Substitutions in a minibinder against a single-stranded DNA-binding protein

Target, a single-stranded DNA-binding protein from the Bacteroidota/Chlorobiota group: MSRSLNKVMLIGNIGKDPEVNFTPSGIPVATFSLATTEAWKDKDGHFQEKTEWHTIISWRGLAEIAQRHIHKGAKLYVEGRIQSRTFDDKDGHRRYFTEILADNIIMLDTKQRADGSPNDTHSQGNSPENQHNPIHPNNDIPF

Starting binder, 65 residues: SEKETERLMQQVFEAHDQIMFGKEDGELDSPETQADIKLFYELAEALRKEDPETYERVMEYIARQ

Backbone model:
Amino acid sequence: MSRSLNKVMLIGNIGKDPEVNFTPSGIPVATFSLATTEAWKDKDGHFQEKTEWHTIISWRGLAEIAQRHIHKGAKLYVEGRIQSRTFDDKDGHRRYFTEILADNIIMLDTKQRADGSPNDTHSQGNSPENQHNPIHPNNDIPF
Amino acid sequence: SEKETERLMQQVFEAHDQIMFGKEDGELDSPETQADIKLFYELAEALRKEDPETYERVMEYIARQ
Repeated sequence: MSRSLNKVMLIGNIGKDPEVNFTPSGIPVATFSLATTEAWKDKDGHFQEKTEWHTIISWRGLAEIAQRHIHKGAKLYVEGRIQSRTFDDKDGHRRYFTEILADNIIMLDTKQRADGSPNDTHSQGNSPENQHNPIHPNNDIPF
Repeated sequence: SEKETERLMQQVFEAHDQIMFGKEDGELDSPETQADIKLFYELAEALRKEDPETYERVMEYIARQ
């Protein structure tokens, strides 16, 4: 029996709240897009930045976590299995799908509940500053 | 609508993938995989009602796997 490895591991931010649906039997499914951003210097010497969007699908307990705890701008570590398919729709258009079926999700927002402070340590800005920075991946912490 | 068709189609594919992963892991008899099988057919029926042409193409694609 041959063995293979299908594993993807990503750290990034989600673009908007997860879309959560339930089956008739009550099984939750959550879908969200995770952005990973890389920066480099191009051949003309200019700093460039590319954001890649990944479709993440989570089921059952992971979907419940996504519904309850993951919101626009959250920083996540996601690992899972990737599936790609090429599908010709009824109009003859070829569609390409690449999705990551999550096996594990870890929230990476850095919070430290200090007893003496209100719980808005996560709210330095509250609004997750949608517009991050332009080019430079941050100086360090991010990874 | 096209958006509903797309959503249902994606969910049918996703449910099928969950079934196939359970099969590859040797867990076809597990309650989770059996629930995924039930879900797959429920979503497939919803897709058939929403867009029968897309349903047939999706099912043909799945059958070739």

The site lies mainly on the target's strands, where aromatic Trp59, Phe87 and Phe97 sit among charged Arg81, Arg85 and Glu99. The binder meets it with three helices, chiefly the first. All structures and binding effects here are computed, not measured. Each mutant is made from and compared with the best design so far, the incumbent.

The first mutant puts methionine in place of Glu42, a helix 2 residue resting against target Pro24. The change is predicted to impair binding. No reliable complex emerges, so the cause is unclear.

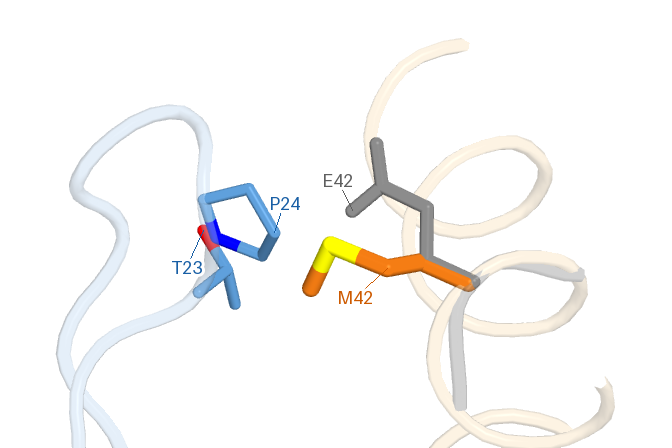
Methionine in place of Glu42, overlaid on the earlier pose near target Thr23 and Pro24, with the old side chain gray, the new orange and target residues blue. In every panel, a dashed line is a polar contact in that particular model; the description keeps to bonds found in a majority of the models.

The next combines valine in place of Glu42 with leucine in place of Gln18, which lies against target Trp59 from helix 1. The pair weakens the modelled association. The binder's placement is again uncertain, and neither substitution can be singled out.

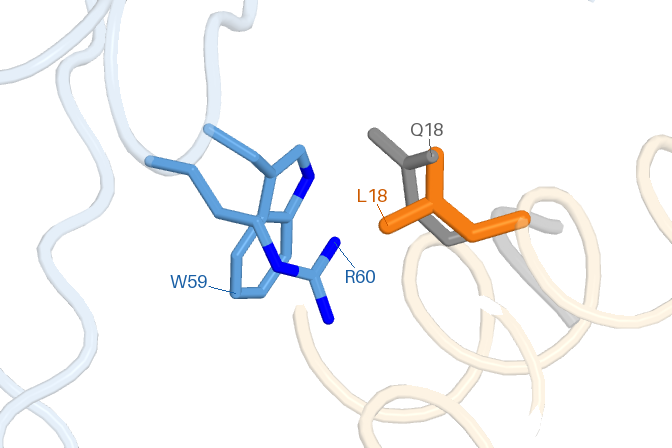
Leucine in place of Gln18, with target Trp59 and Arg60.

Glutamine in place of Glu14 alters a helix 1 residue that contacts target Ile57, Trp59 and the like-charged Glu99. The prediction makes this a winner, and it becomes the incumbent. The pose shifts: Gln14 keeps Ile57 and Trp59, reaches Leu101 and hydrogen-bonds to Glu99. A neutral amide probably relieves charge repulsion while preserving the side chain's shape.

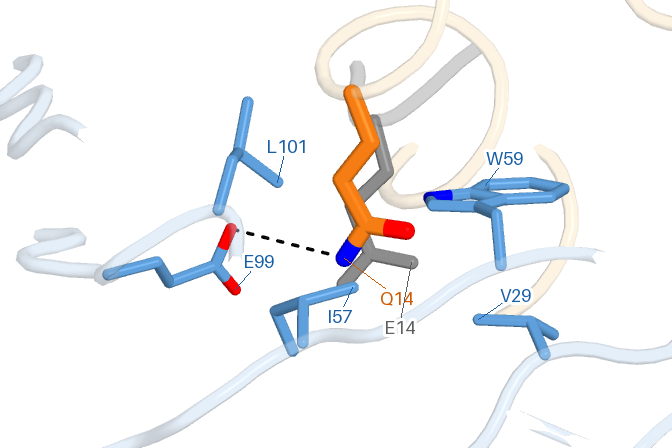
Glutamine in place of Glu14, with target Val29, Ile57, Trp59, Glu99 and Leu101.

Helix 1 next takes leucine in place of Arg7, glycine in place of Asp17 and lysine in place of Asp25. Arg7 touches target Asn21 and hydrogen-bonds to the Phe22 backbone, while the aspartates form salt bridges with Arg85 and Arg81, respectively. Computationally, this mutant binds less well than the incumbent. The hydrogen bond and both bridges disappear, a plausible cause, although glycine may also loosen the helix.

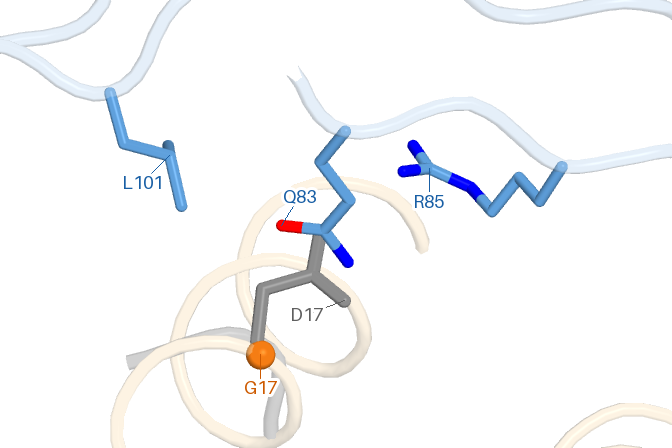
Glycine in place of Asp17, with target Gln83, Arg85 and Leu101.

Phenylalanine in place of Gln11 changes a helix 1 contact with target Trp59. It boosts predicted binding and is carried forward. The ring retains Trp59 and adds Thr23 and Val29, suggesting that it covers this largely nonpolar patch better than an amide does.

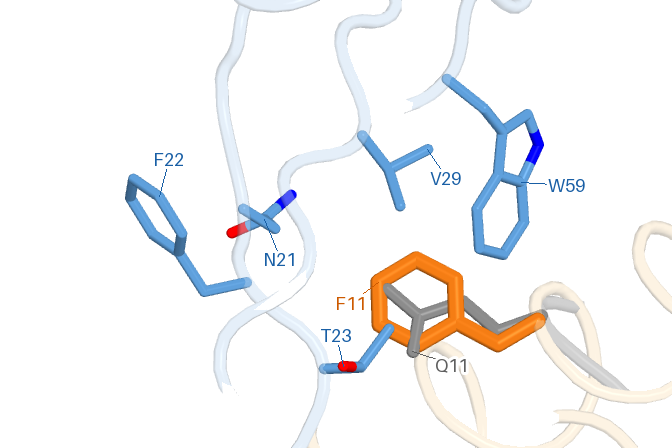
Phenylalanine in place of Gln11, with target Asn21, Phe22, Thr23, Val29 and Trp59.

Asparagine in place of Asp25 tests the helix 1 partner of target Arg81 alone. The computed association weakens. Asn25 makes no lasting contact, and the binder's Gln14 and Phe21 lose their links to target Glu99 and Leu101. Since the shape hardly changes, the negative charge appears to matter.

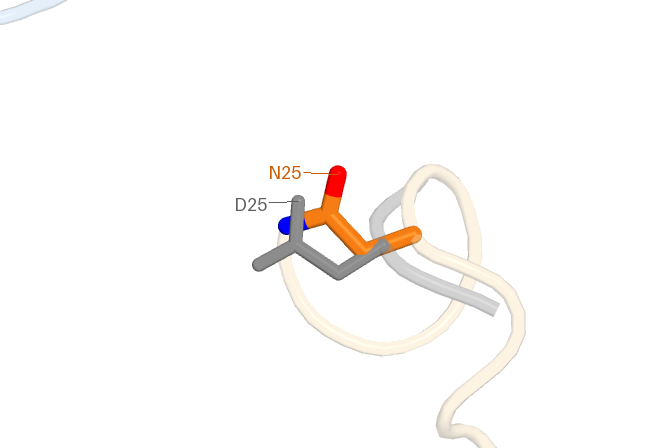
Asparagine in place of Asp25, with the old binder overlaid on the new pose and no target residue close enough to draw.

Tyrosine in place of Glu24, a helix 1 residue with no stable contact, accompanies asparagine in place of Glu53, which meets target Lys90 from helix 3. The pair is a heavy loser in the prediction. Neither new residue engages the target, and the binder's Asp25 loses its bridge to Arg81. Removing two acids near a basic surface may be responsible.

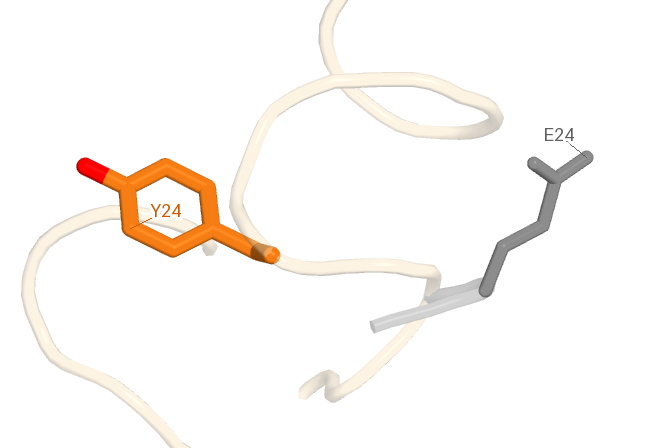
Tyrosine in place of Glu24, with the old binder overlaid on the new pose and no target residue close enough to draw.

Another helix 1 mutant has threonine in place of Gln18 and tyrosine in place of Phe21. Both original residues contact target Leu101, and Phe21 also meets Arg81. In the model, it binds far less well than the incumbent. Tyr21 hydrogen-bonds to target Asn6 and Gln83, but Thr18 only grazes Leu101, and binder residues 11, 14 and 25 lose contacts. The new bonds apparently do not repay the wider disruption.

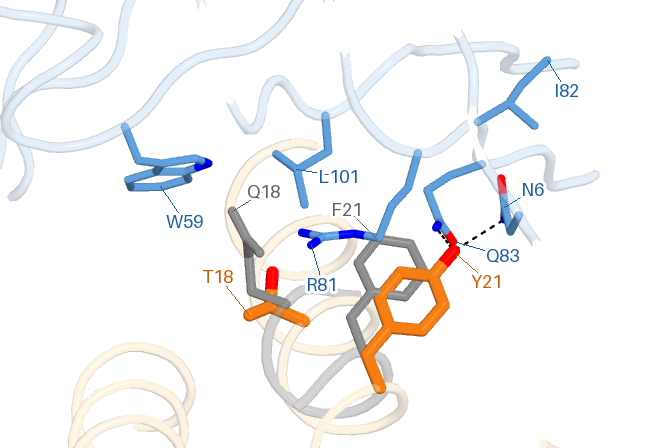
Tyrosine in place of Phe21 and threonine in place of Gln18, with target Asn6, Trp59, Arg81, Ile82, Gln83 and Leu101.

Tyrosine in place of Leu39 enlarges a helix 2 residue nestled against target Thr23, Ile27 and Trp59. It severely impairs predicted binding. No dependable pose results, so crowding by the larger ring is only a possibility.

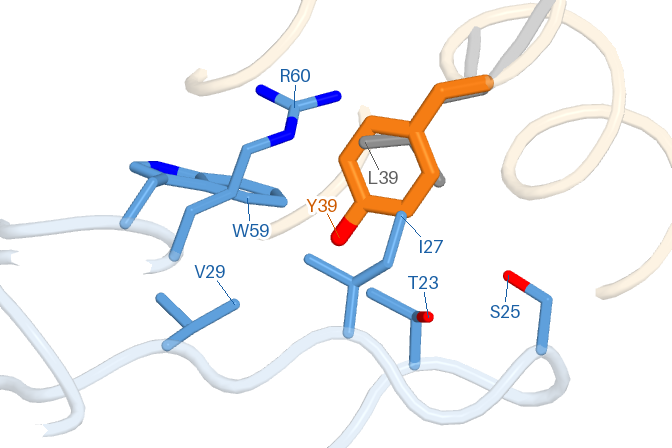
Tyrosine in place of Leu39, overlaid on the earlier pose with target Thr23, Ser25, Ile27, Val29, Trp59 and Arg60.

Tyrosine in place of Phe13 adds a hydroxyl to a helix 1 ring lying against target Arg85 and Phe87. The modelled association weakens sharply. The ring keeps both partners, but the binder's Asp51 and Glu53 let go of target Lys90. The hydroxyl may disturb how the helices sit, though the local contacts do not explain the loss.

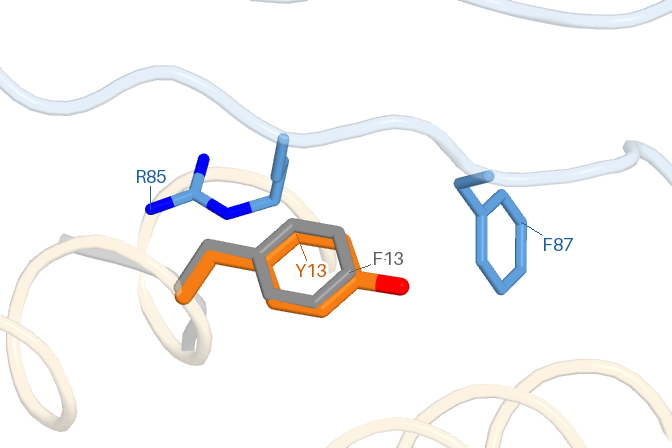
Tyrosine in place of Phe13, with target Arg85 and Phe87.

Alanine in place of Glu24, which lacks a stable partner, comes with two helix 2 substitutions: valine in place of Ala35, which brushes target Arg60, and asparagine in place of Leu43, which contacts target Thr23. The prediction marks the set as a major loser. The complex cannot be modelled with confidence. Losing leucine's nonpolar surface is one candidate cause among the three.

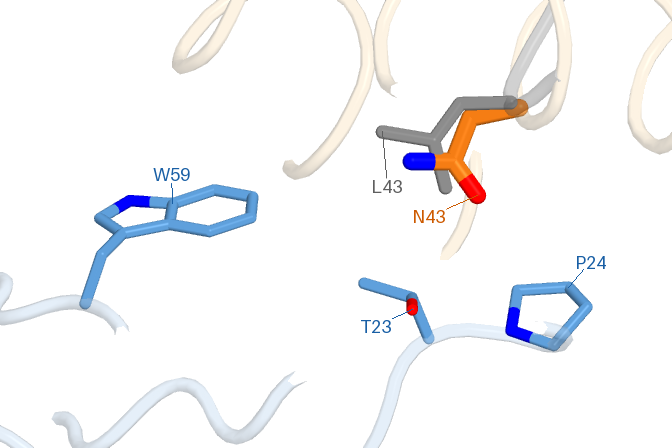
Asparagine in place of Leu43, overlaid on the earlier pose with target Thr23, Pro24 and Trp59.

The next mutant has alanine in place of Gly22, glutamate in place of Ala35 and asparagine in place of Asp36. Gly22, in helix 1, is clear of the target; in helix 2, Ala35 skims target Arg60 and Asp36 forms a salt bridge with it. Computed binding compares favorably, and all three are kept. Asn36 hydrogen-bonds to Arg60, Glu35 just reaches it, and the binder's Phe11 gains target Phe22. Ala22 makes no contact but may steady its helix; the credit cannot be divided.

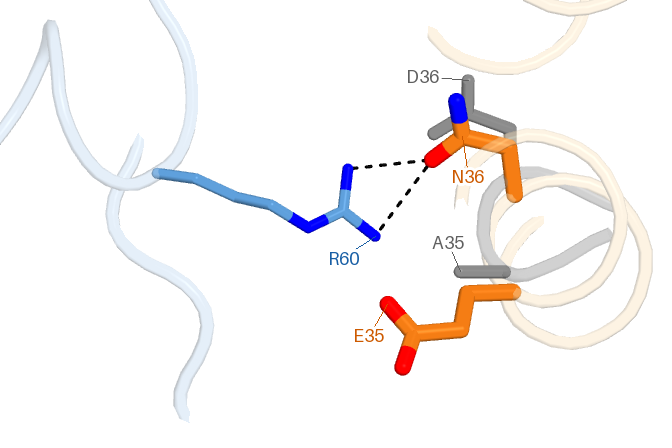
Asparagine in place of Asp36 and glutamate in place of Ala35, with target Arg60.

Lysine in place of Glu2 reverses a charge at the start of helix 1, away from any firm contact. Predicted binding is essentially unaltered, and the incumbent stays. Lys2 only glances off target Asp91, probably too lightly to matter.

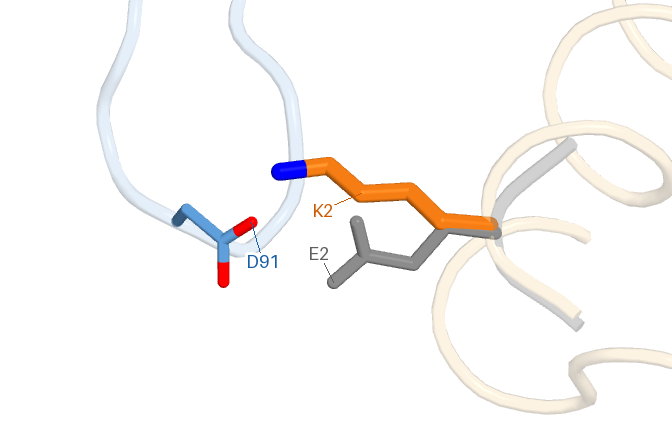
Lysine in place of Glu2, with target Asp91.

Phenylalanine in place of His16, in helix 1, is paired with arginine in place of Glu32, in helix 2; neither original residue holds the target. The pair strengthens the modelled association and joins the incumbent. Phe16 meets Phe143 at the target's C-terminus, while Arg32 lies against target Arg60 despite their like charges. The aromatic contact is the more natural explanation, but it is not tested alone.

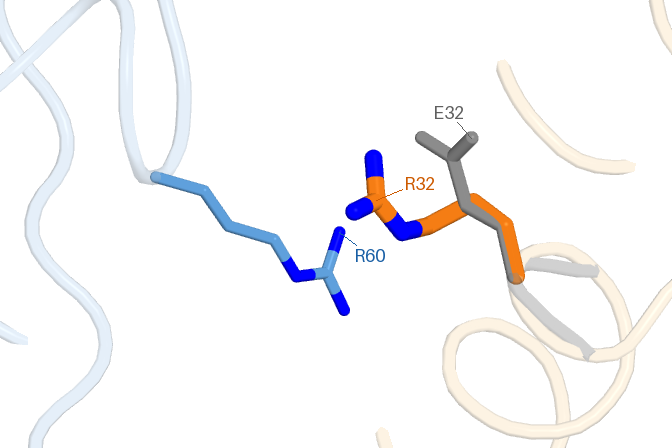
Arginine in place of Glu32, with target Arg60 and the old binder overlaid on the new pose.

Tryptophan in place of Tyr41 enlarges a helix 2 residue at the fringe of target Ile141. It is neutral in the prediction and is not retained. Trp41 contacts target His136, Asn138 and Ile141, but this tail may be too mobile to reward the extra surface.

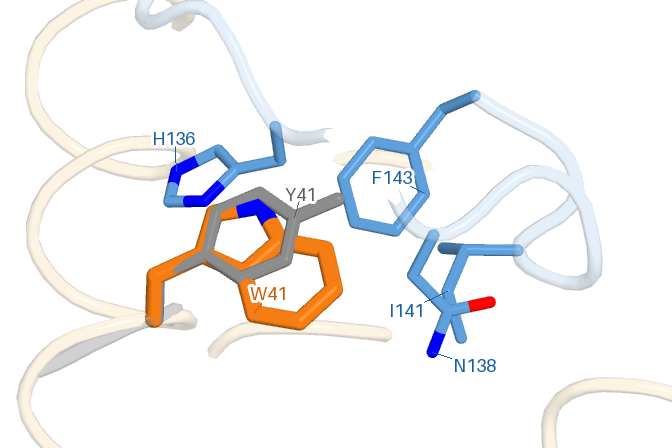
Tryptophan in place of Tyr41, with target His136, Asn138, Ile141 and Phe143 and the old binder overlaid on the new pose.

Glycine in place of Arg7 comes with leucine in place of Gln14 and leucine in place of Glu53. In helix 1, Arg7 now hydrogen-bonds to target Asn21, and Gln14 contacts Ile57 and hydrogen-bonds to Trp59; in helix 3, Glu53 meets Lys90. Computationally, the mutant binds less well than the incumbent. Leu14 adds target Val29 and Leu101, and Leu53 keeps Lys90, but Gly7 loses contact and both hydrogen bonds vanish. The polar losses may outweigh the added packing.

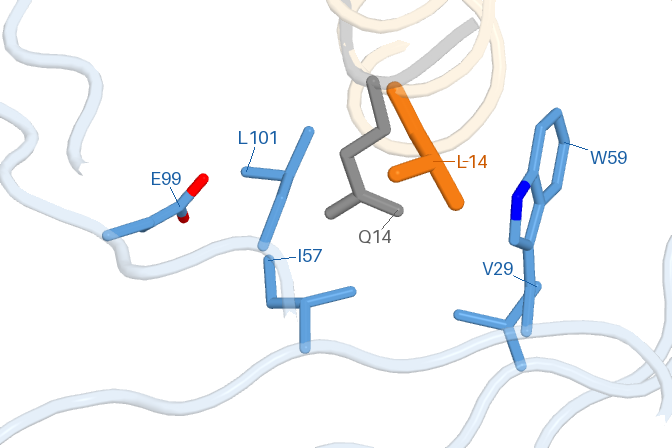
Leucine in place of Gln14, with target Val29, Ile57, Trp59, Glu99 and Leu101.

The best design overall carries Phe11, Gln14, Phe16, Ala22, Arg32, Glu35 and Asn36. It is predicted to bind far better than the starting binder, with a confidently modelled interface.

Final binder: SEKETERLMQFVFQAFDQIMFAKEDGELDSPRTQENIKLFYELAEALRKEDPETYERVMEYIARQ

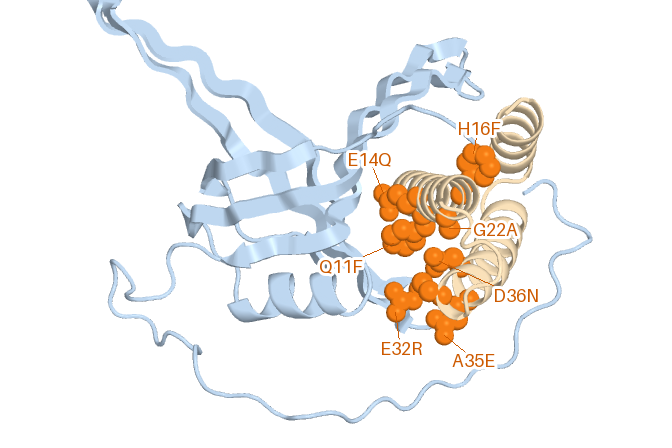
The final complex, with the target pale blue, the binder pale orange and side chains that differ from the start as orange spheres.

The predictions favor a binder that surrounds target Trp59 with an aromatic ring at position 11, a neutral amide at 14 and a compact nonpolar leucine at 39. They favor phenylalanine at binder position 13, against target Arg85 and Phe87, and an acid at 25, facing Arg81. The final model also uses the binder's Phe16 against target Phe143, Phe21 against Leu101, Leu43 against Thr23, and Arg57 and Tyr61 against Phe87. Binder Asp17 pairs with target Arg85, Asp51 and Glu53 meet Lys90, and Arg7 and Asn36 hydrogen-bond to Asn21 and Arg60. These assignments are less certain, since none is tested alone.

The predictions disfavor an acid at binder position 14 beside target Glu99, tyrosine at 13 or 39, methionine at 42 and loss of the charge at 25. Additional contacts at the periphery, as from positions 2 and 41, bring no clear computed gain.